The target is immunity protein Imm6 from Eubacteriales, possibly just one domain of it.

Target sequence: MEFINNITIRARVAFYLAVAQKAFEGLSENDQGYLQADEALKQCWNWLKGKNISGDELCEYLENERDTGLMVYSSFVQGDPVKEPIWITIITALMYTIWQAYQIENEKYLPESIEQVDEGTIDILIEYAKKCANYDEHWIKLLENYLLEKYRTTNMNEVGIAILKDEIMGIR

Starting minibinder sequence: MDPNEWIREFLITFIKKYIKRLEERFEELSSFDGDDFSKNGEEYNKTLEQYEYHKKLLEKLEQ

Backbone model:
């Protein structure tokens, strides 16, 4: 995914969230953790559009002491070829968003789970997104071209302007 | 990095932490044996089910 190096930080996060949002469509209210995944994605999109949400607040959606984070729900579907890749895709996008939030905040001490995130994490996102039944390679290509056209940068550390979910999820 | 190896290592790390928290929950539930036994019994059984599931999952992932 070479395009990722040529778009702003917020555009990179938008790509992760768009892919995760499509994967989330494979879940229903009958899936344990559906509401928690929905809320986590909503807060990531709110962060992306400029809401004052910290990396610590986002990280609570990944794991917390009450065991209501997405990691718990993902653990219950390990080995499920339909559900496992959906949850890993969503979790990967959440982790990337958290990582970028900490980077923008200049946070020096990252949680162990976030410490491993880097720009190579895009390969993990795509590997698992491809396993989801609703993966649409054509739409992904349109999204890449759109982000390259509108949010191009020569400086990977450029945060970029705020990005709205409806803008991204509505591309055709 | 190999996406399958990364996922396995990531899950192992989380599951070990979660098992430890479930063990701590057993200790807490065992110390409340007199006050609300029916509620604690249900929570104990749920915690045991989750513990056994994750012990088996960890065993598979570490093979």
């Amino acid at each position: 995914m070479e395009f990722i190096n040529n778009i702003t930080i917020r555009a990179r996060v938008a790509f992760y969230l768009a892919v995760a949002q499509k994967a989330f469509e494979g879940l229903s209210e009958n899936d344990q953790g559906y509401l928690q995944a929905d809320e986590a994605l909503k807060q990531c999109w709110n962060w992306l559009k400029g809401k004052n949400i910290s990396g610590d607040e986002l990280c609570e959606y990944l794991e917390n002491e009450r065991d209501t984070g997405l990691m718990v729900y993902s653990s219950f579907v390990q080995g499920d070829p339909v559900k496992e890749p959906i949850w890993i895709t969503i979790i990967t996008a959440l982790m990337y968003t958290i990582w970028q939030a900490y980077q923008i905040e200049n946070e020096k001490y990252l949680p162990e789970s976030i410490e491993q995130v880097d720009e190579g994490t895009i390969d993990i996102l795509i590997e698992y997104a491809k396993k989801c039944a609703n993966y649409d390679e054509h739409w992904i290509k349109l999204l890449e071209n759109y982000l390259l056209e509108k949010y191009r940068t020569t400086n990977m550390n450029e945060v970029g302007i705020a990005i709205l979910k409806d803008e991204i999820m509505g591309i055709r | 990095m190999d996406p399958n190896e990364w996922i396995r290592e990531f899950l192992i790390t989380f599951i070990k932490k979660y098992i430890k928290r479930l063990e701590e929950r057993f200790e807490e539930l065992s110390s409340f044996d007199g006050d609300d036994f029916s509620k604690n019994g249900e929570e104990y059984n749920k915690t045991l089910e989750q513990y056994e599931y994750h012990k088996k999952l960890l065993e598979k992932l570490e093979q």

All structures and binding changes described here are computed predictions, and none has been confirmed by measurement.

## Candidate 1: Pro3

The first mutation is proline 3 to alanine, early in the binder's first helix. According to the prediction, this variant binds about as well as the reference, meaning the best design so far, which for now is the starting one.

Pro3 rests against the target's Ile124 and Glu127. Alanine keeps only the Ile124 contact, while binder Phe14 picks up target Glu63. The proline ring seems dispensable, but with no gain the reference stays.

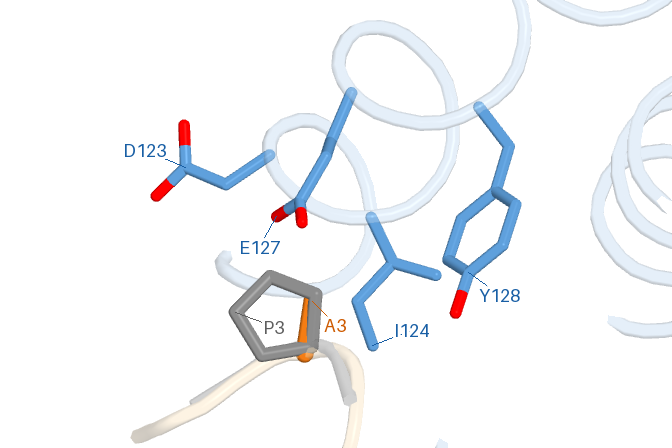
Proline 3 to alanine near target Ile124 and Glu127, with the old side chain in gray, the new one in orange and target residues in blue. Only one of the repeated predictions is pictured each time, with dashes for its possible hydrogen bonds; the text follows the consensus of the predictions, so the two can differ.

## Candidate 2: Phe14

With phenylalanine 14 to methionine, the modelled binder falls far short of the reference.

Phe14, midway along the first helix, lies against the target's Met71 and Val72. With methionine, the binder can't be placed reliably on the target, so there are no new contacts to read. Both residues are hydrophobic, which suggests this spot needs the broad, rigid shape of a ring.

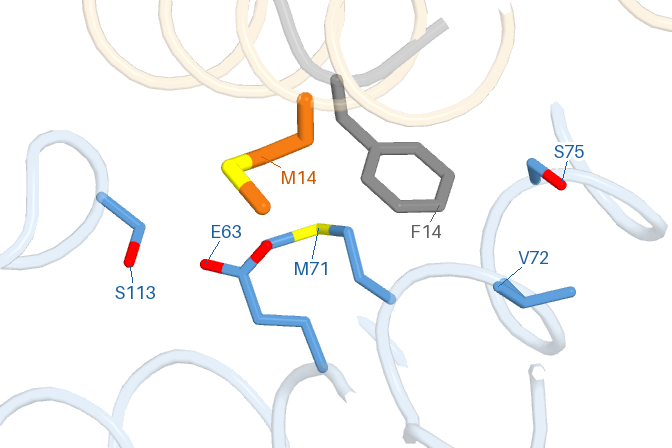
Phenylalanine 14 to methionine, with target Glu63, Met71 and Val72.

## Candidate 3: His54

What histidine 54 to phenylalanine does, basically, is leave predicted binding where it was.

From the second helix, His54 hydrogen-bonds to target Ser75 and touches Phe76. Phenylalanine can't form that bond but leans against both residues. Elsewhere, the binder gains hydrogen bonds from Asn4, Tyr18 and Arg21, and loses Phe14's contact with target Val72 and Gln50's with Phe76. It looks like an even trade, and His54 stays.

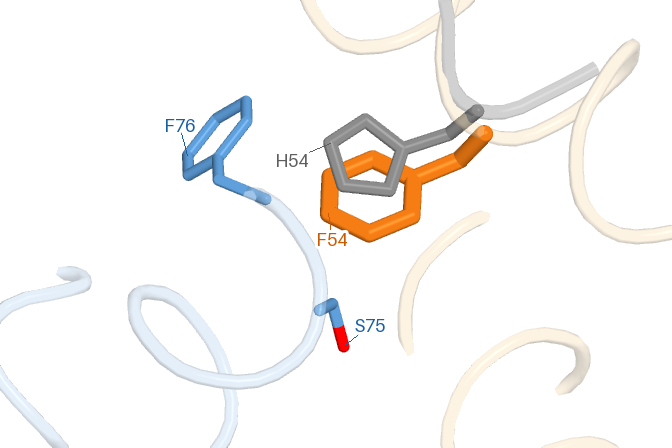
Histidine 54 to phenylalanine beside target Ser75 and Phe76.

## Candidate 4: Glu9

For binding to the target, glutamate 9 to lysine is predicted to be beneficial.

The contacts don't explain this, since neither side chain at this first-helix position engages the target consistently. One possibility is longer-range electrostatics: the target has many acidic residues around the site, so replacing a negative charge with a positive one could help from a distance. Lys9 is carried forward in the new reference.

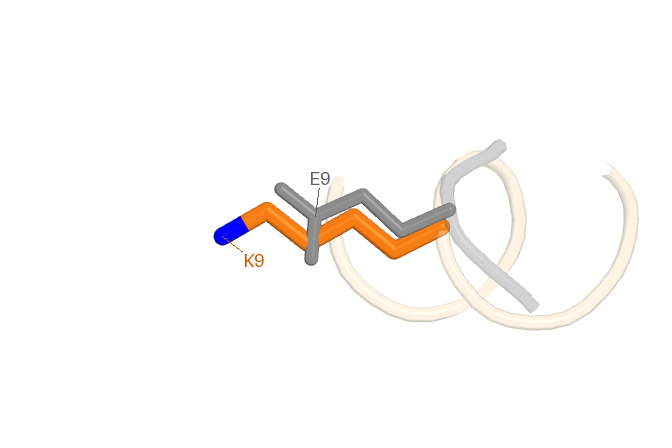
Glutamate 9 to lysine, with no target residue close enough to be drawn.

## Candidate 5: Trp6

The tryptophan 6 to phenylalanine variant is predicted to bind much like the reference.

In the reference, Trp6 sits against the target's Met95, Gln116 and Ile124, and phenylalanine reaches the same three. A single aromatic ring is apparently enough for this largely hydrophobic patch. The reference is unchanged.

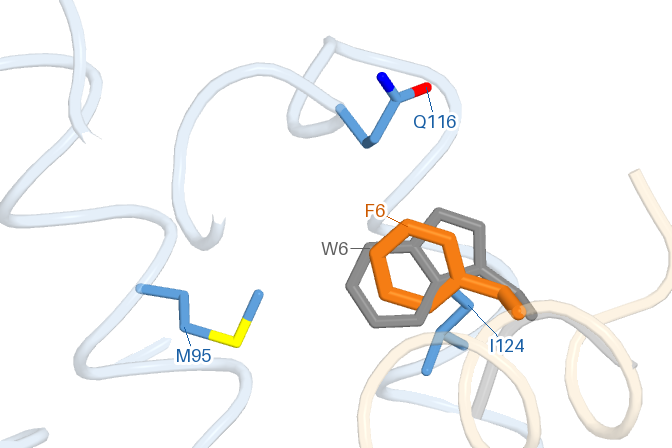
Tryptophan 6 to phenylalanine among target Met95, Gln116 and Ile124.

## Candidate 6: Leu57

Changing leucine 57 to alanine gives a binder that, as modelled, underperforms the reference by a wide margin.

Leu57, on the second helix, leans on Gln78 in a target loop. With alanine, no trustworthy bound arrangement emerges. The leucine's bulk may be needed to fill space against that loop, or to support the binder's own helices, so a short contact list doesn't make a residue expendable.

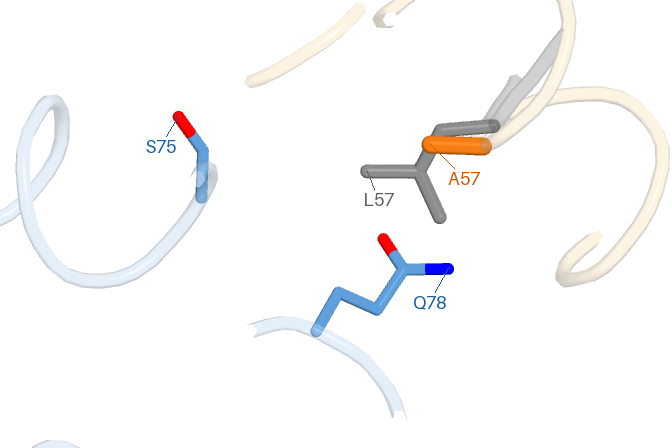
Leucine 57 to alanine near target Ser75 and Gln78.

## Candidate 7: Tyr53

Tyrosine 53 to phenylalanine makes essentially no difference to predicted binding.

Tyr53, also on the second helix, hydrogen-bonds to the backbone of target Ser75 and Phe76 and lies against Phe76. Removing the hydroxyl removes the bonds but preserves the ring contact, and binder Arg21 gains contacts with target Glu65. The hydroxyl seems to add little overall. The reference keeps tyrosine.

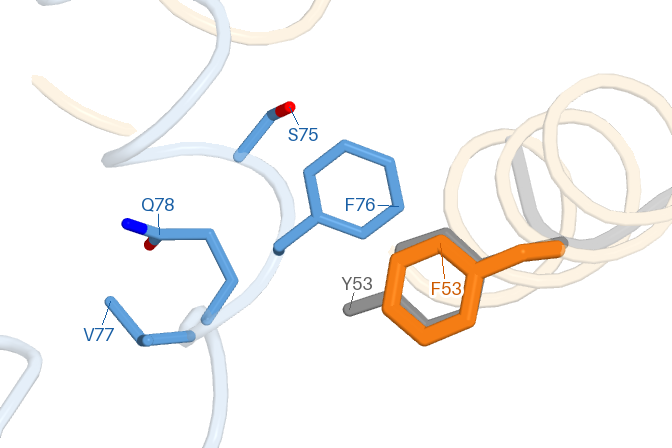
Tyrosine 53 to phenylalanine alongside target Ser75, Phe76, Val77 and Gln78.

## Candidate 8: Tyr53 again

Tyrosine 53 to serine is computed to be detrimental to binding.

Serine has a hydroxyl but is much shorter, and it keeps neither the backbone bonds nor the contact with target Phe76. A new contact between binder Phe14 and target Glu63 doesn't compensate. Taken with the phenylalanine result, this points to the ring as the useful part of Tyr53.

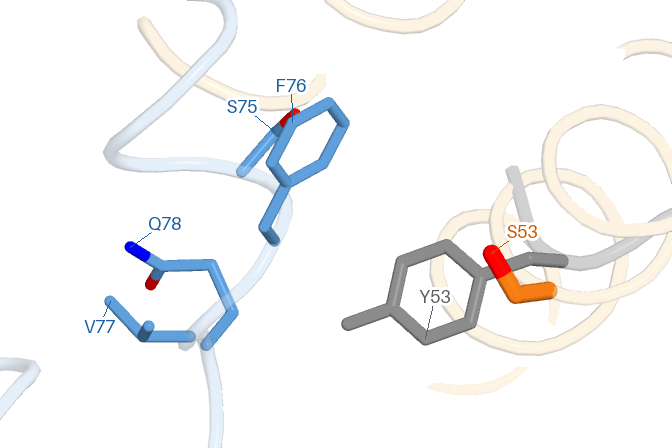
Tyrosine 53 to serine alongside target Ser75, Phe76, Val77 and Gln78.

## Candidate 9: Asn4

According to the prediction, the asparagine 4 to histidine variant binds worse than the reference.

Asn4, near the start of the first helix, hydrogen-bonds to target Tyr128. So does histidine, and binder Phe10 even gains a contact with target Ile91, so the contacts don't account for the drop. The bulkier ring may simply fit less comfortably here. Asn4 stays.

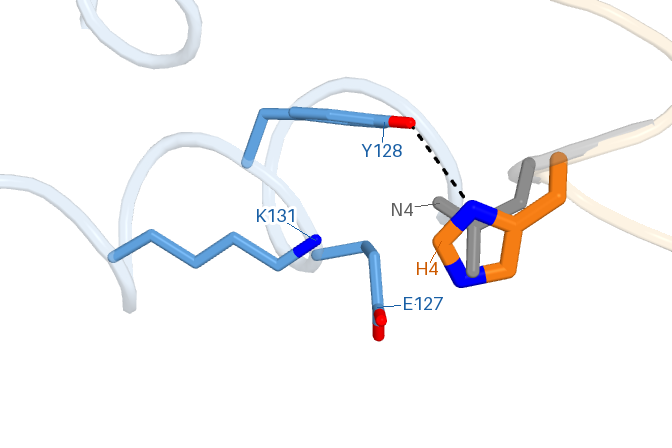
Asparagine 4 to histidine near target Glu127, Tyr128 and Lys131.

## Candidate 10: Arg25

With arginine 25 to isoleucine, the binder is expected to underperform the reference.

Arg25, late in the first helix, forms a salt bridge with target Asp67 in the starting design, though it has no consistent partner in the current reference. Isoleucine only grazes Asp67. Binder Phe10 gains a contact with target Ile91 and Arg21 a bond to the Glu65 backbone, neither of which explains a loss. My guess is that positive charge near this acidic loop helps even without a fixed pairing.

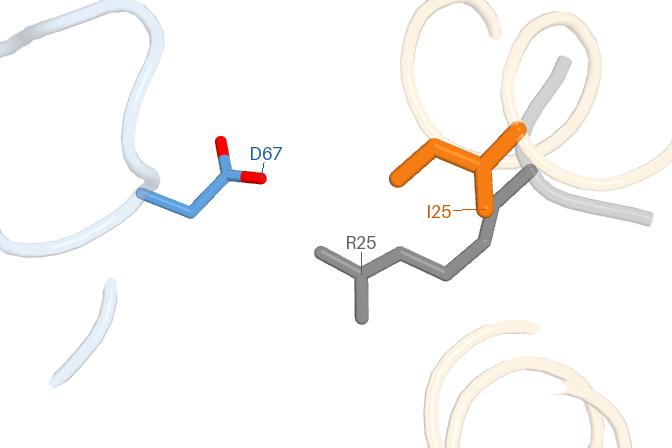
Arginine 25 to isoleucine near target Asp67.

## Candidate 11: Phe14 and Arg21

What phenylalanine 14 to histidine and arginine 21 to lysine do together is sharply reduce predicted binding.

In the reference, Phe14 covers target Met71 and Val72, while Arg21, further along the same helix, makes a salt bridge with Asp67 and bonds to the Asn64 backbone. The double mutant yields no dependable model of the complex. A polar ring on a hydrophobic patch is a plausible problem, given the methionine result, but lysine also has fewer hydrogen-bonding options than arginine. The two effects can't be separated.

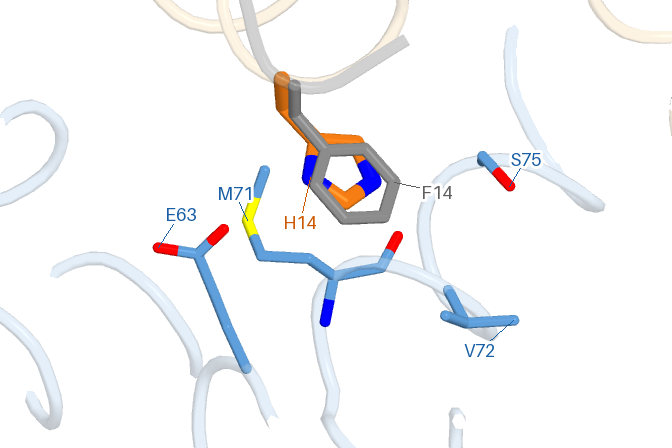
Phenylalanine 14 to histidine, with target Glu63, Met71 and Val72.

## Candidate 12: Trp6 and Gln50

The combination of tryptophan 6 to phenylalanine and glutamine 50 to leucine is predicted to benefit binding.

Phe6 keeps the contacts with target Met95, Gln116 and Ile124. On the second helix, Leu50 meets target Phe76 as glutamine did, but with a fully nonpolar side chain. Binder Arg25 also regains its salt bridge to Asp67, and Leu57 adds target Ser75.

Phe6 alone was neutral on this same reference, so the difference likely comes from leucine being a better partner for an aromatic ring, at least with Phe6 present. Both mutations enter the reference.

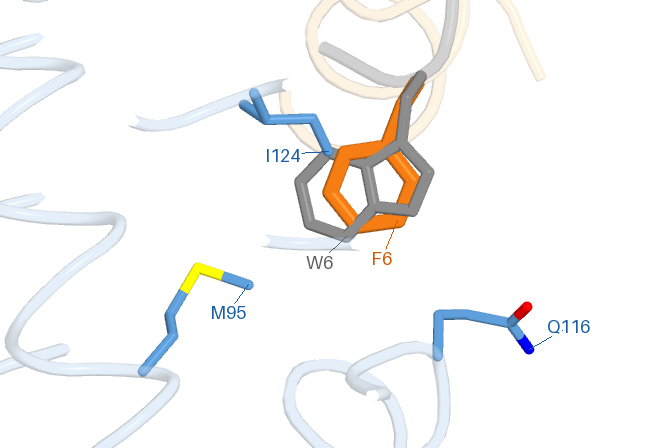
Tryptophan 6 to phenylalanine among target Met95, Gln116 and Ile124.

## Candidate 13: Leu11

The leucine 11 to phenylalanine variant is predicted to bind better than the reference.

From the first helix, Leu11 reaches only target Gln78. Phenylalanine keeps that contact and extends to Met71 and Ser74, probably filling room that leucine left empty. Binder Tyr18 also gains a hydrogen bond to target Asp67, while Phe6 loses touch with Met95 and His54 with Phe76. Phe11 is carried forward in the new reference.

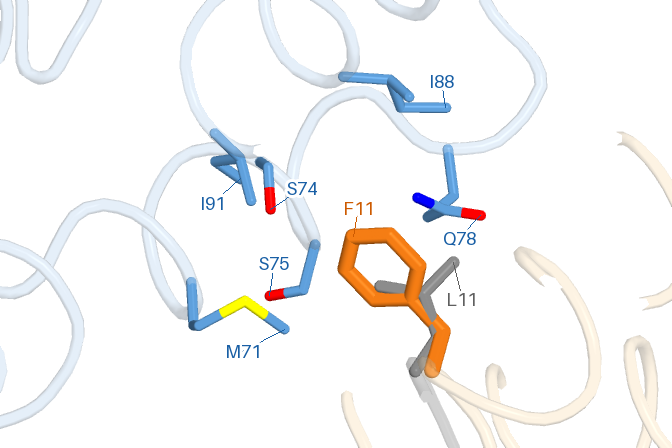
Leucine 11 to phenylalanine, with target Met71, Ser74, Gln78 and Ile88.

## Candidate 14: Phe32

With phenylalanine 32 to alanine, the modelled binder performs about like the reference.

Position 32 is in a binder loop, and neither residue makes lasting contact with the target. That is presumably why removing a whole ring matters so little, although this says nothing certain about the binder's own stability. Phe32 stays.

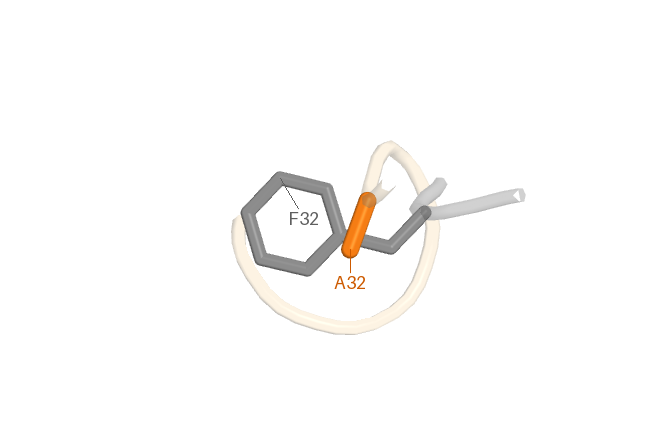
Phenylalanine 32 to alanine, with no target residue near enough to be shown.

## Candidate 15: Arg25 again

What arginine 25 to leucine does is weaken predicted binding.

This reference has the salt bridge from Arg25 to target Asp67, and leucine puts nothing in its place. The binder also loses the hydrogen bonds from Tyr18 to Asp67 and from Asn4 to Lys131, plus Phe14's contact with Glu63. Gains between binder Phe6 and target Met95, and Arg21 and Glu65, don't make up for it. Both hydrophobic replacements fare worse, which supports the idea that the charge matters.

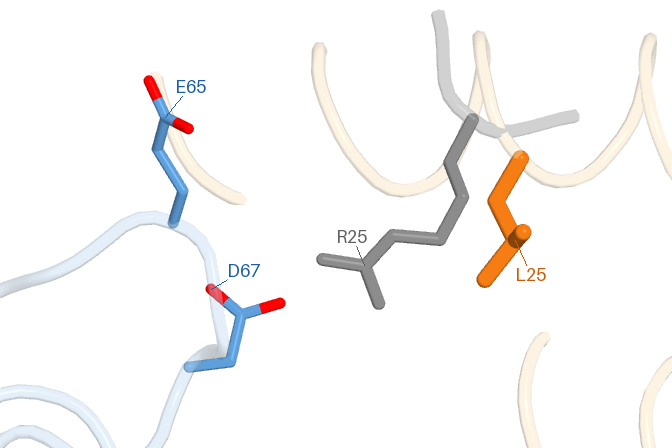
Arginine 25 to leucine near target Glu65 and Asp67.

## Candidate 16: Tyr18 and Arg25

For predicted binding, tyrosine 18 to arginine together with arginine 25 to alanine is strongly detrimental.

Tyr18, on the first helix, hydrogen-bonds to target Asp67 and lies against both Asp67 and Val72. Arg18 forms a salt bridge with Asp67 but gives up that packing, Ala25 loses its own bridge, and binder His54 loses its bond to target Ser75. Moving the salt bridge apparently doesn't replace what the ring and Arg25 supply together, though I can't divide the loss between the mutations.

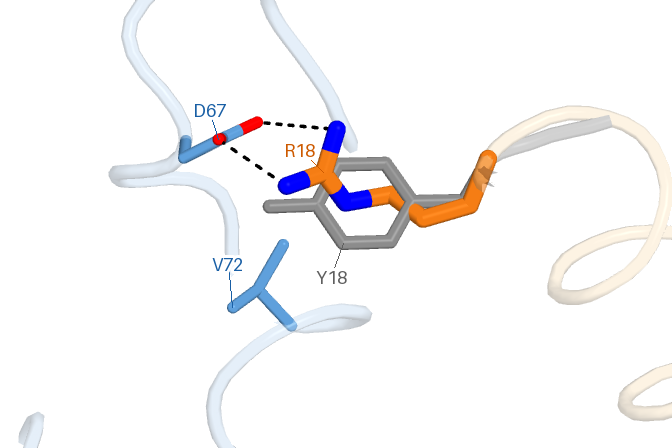
Tyrosine 18 to arginine beside target Asp67 and Val72.

## Candidate 17: Met1 and Leu57

According to the prediction, the variant with methionine 1 to tyrosine and leucine 57 to glutamate binds worse than the reference.

At the binder's N-terminus, Tyr1 reaches target Ile124, where methionine had no regular contact, and binder Phe11 adds target Ile91. Glu57, however, only brushes Ser75 and Gln78, against which leucine sat snugly. Losing nonpolar bulk there would fit the alanine result, but neither of these mutations is tested alone, so the cause remains open.

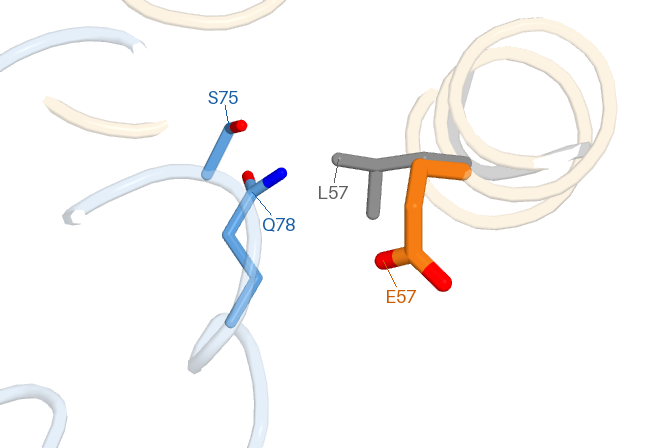
Leucine 57 to glutamate near target Ser75 and Gln78.

## Candidate 18: Phe6

With phenylalanine 6 to asparagine, the binder is predicted to fall well behind the reference.

Phe6 rests against target Gln116 and Ile124, whereas the small, polar asparagine loses the first and hardly reaches the second. Since tryptophan and phenylalanine behave alike here, the likely requirement is a large nonpolar surface to cover this patch.

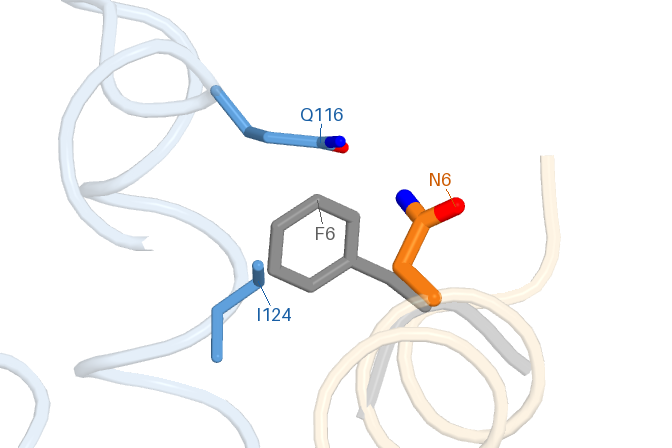
Phenylalanine 6 to asparagine near target Gln116 and Ile124.

## Candidate 19: Asn4 and His54

Asparagine 4 to aspartate plus histidine 54 to phenylalanine leaves predicted binding basically as it was.

Asp4 keeps the hydrogen bond to target Tyr128 and turns the one to Lys131 into a salt bridge, but it also puts a negative charge near Glu127. Phe54 trades the hydrogen bond to target Ser75 for packing against Val72, Ser75 and Phe76. Binder Phe11 swaps target Gln78 for Ile91, Phe14 loses Val72, and Tyr18 no longer lies against Asp67. These gains and losses may roughly cancel, and neither mutation is kept.

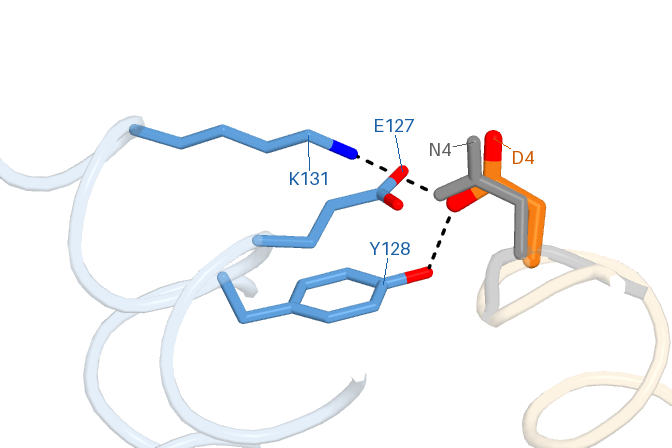
Asparagine 4 to aspartate among target Glu127, Tyr128 and Lys131.

## The best design and what the target wants

The best design is candidate 13, which carries tryptophan 6 to phenylalanine, glutamate 9 to lysine, leucine 11 to phenylalanine and glutamine 50 to leucine. It is predicted to bind far better than the starting design, and its interface is modelled with confidence.

Final sequence: MDPNEFIRKFFITFIKKYIKRLEERFEELSSFDGDDFSKNGEEYNKTLELYEYHKKLLEKLEQ

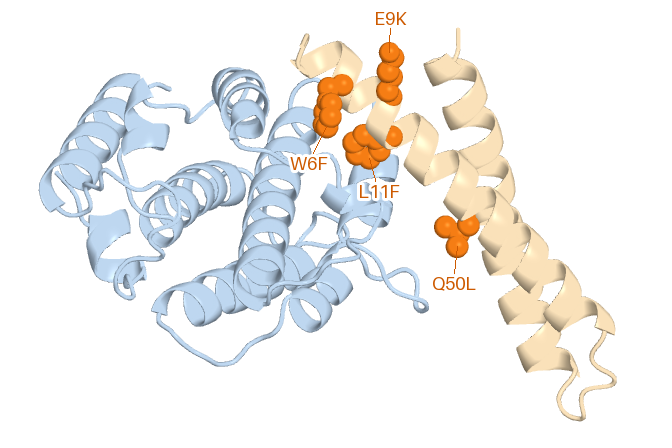
The whole final complex, with the target in pale blue, the binder in pale orange and the side chains that differ from the start as orange spheres.

The predictions favor a first helix with a row of large hydrophobic side chains. Binder position 6 takes either phenylalanine or tryptophan against target Ile124, and phenylalanine suits both position 11, by Met71, Ser74 and Gln78, and position 14, over Met71 and Val72. Binder Ile7 and Phe10 extend this surface to target Ile88, Tyr128 and Met95, though neither is varied here.

On the second helix, the models favor leucine at 50 and an aromatic ring at 53, both against target Phe76, and leucine at 57 by Ser75 and Gln78. Position 54 accepts histidine or phenylalanine.

Around the edges, they favor keeping binder Tyr18 and Arg25 by target Asp67, lysine over glutamate at 9, and a compact hydrogen-bonding residue at 4, by target Tyr128 and Lys131.

The changes to avoid, going by the predictions, are small residues at 6, 53 or 57, replacing the phenylalanine at 14, histidine at 4, and a hydrophobic side chain in place of the positive charge at 25.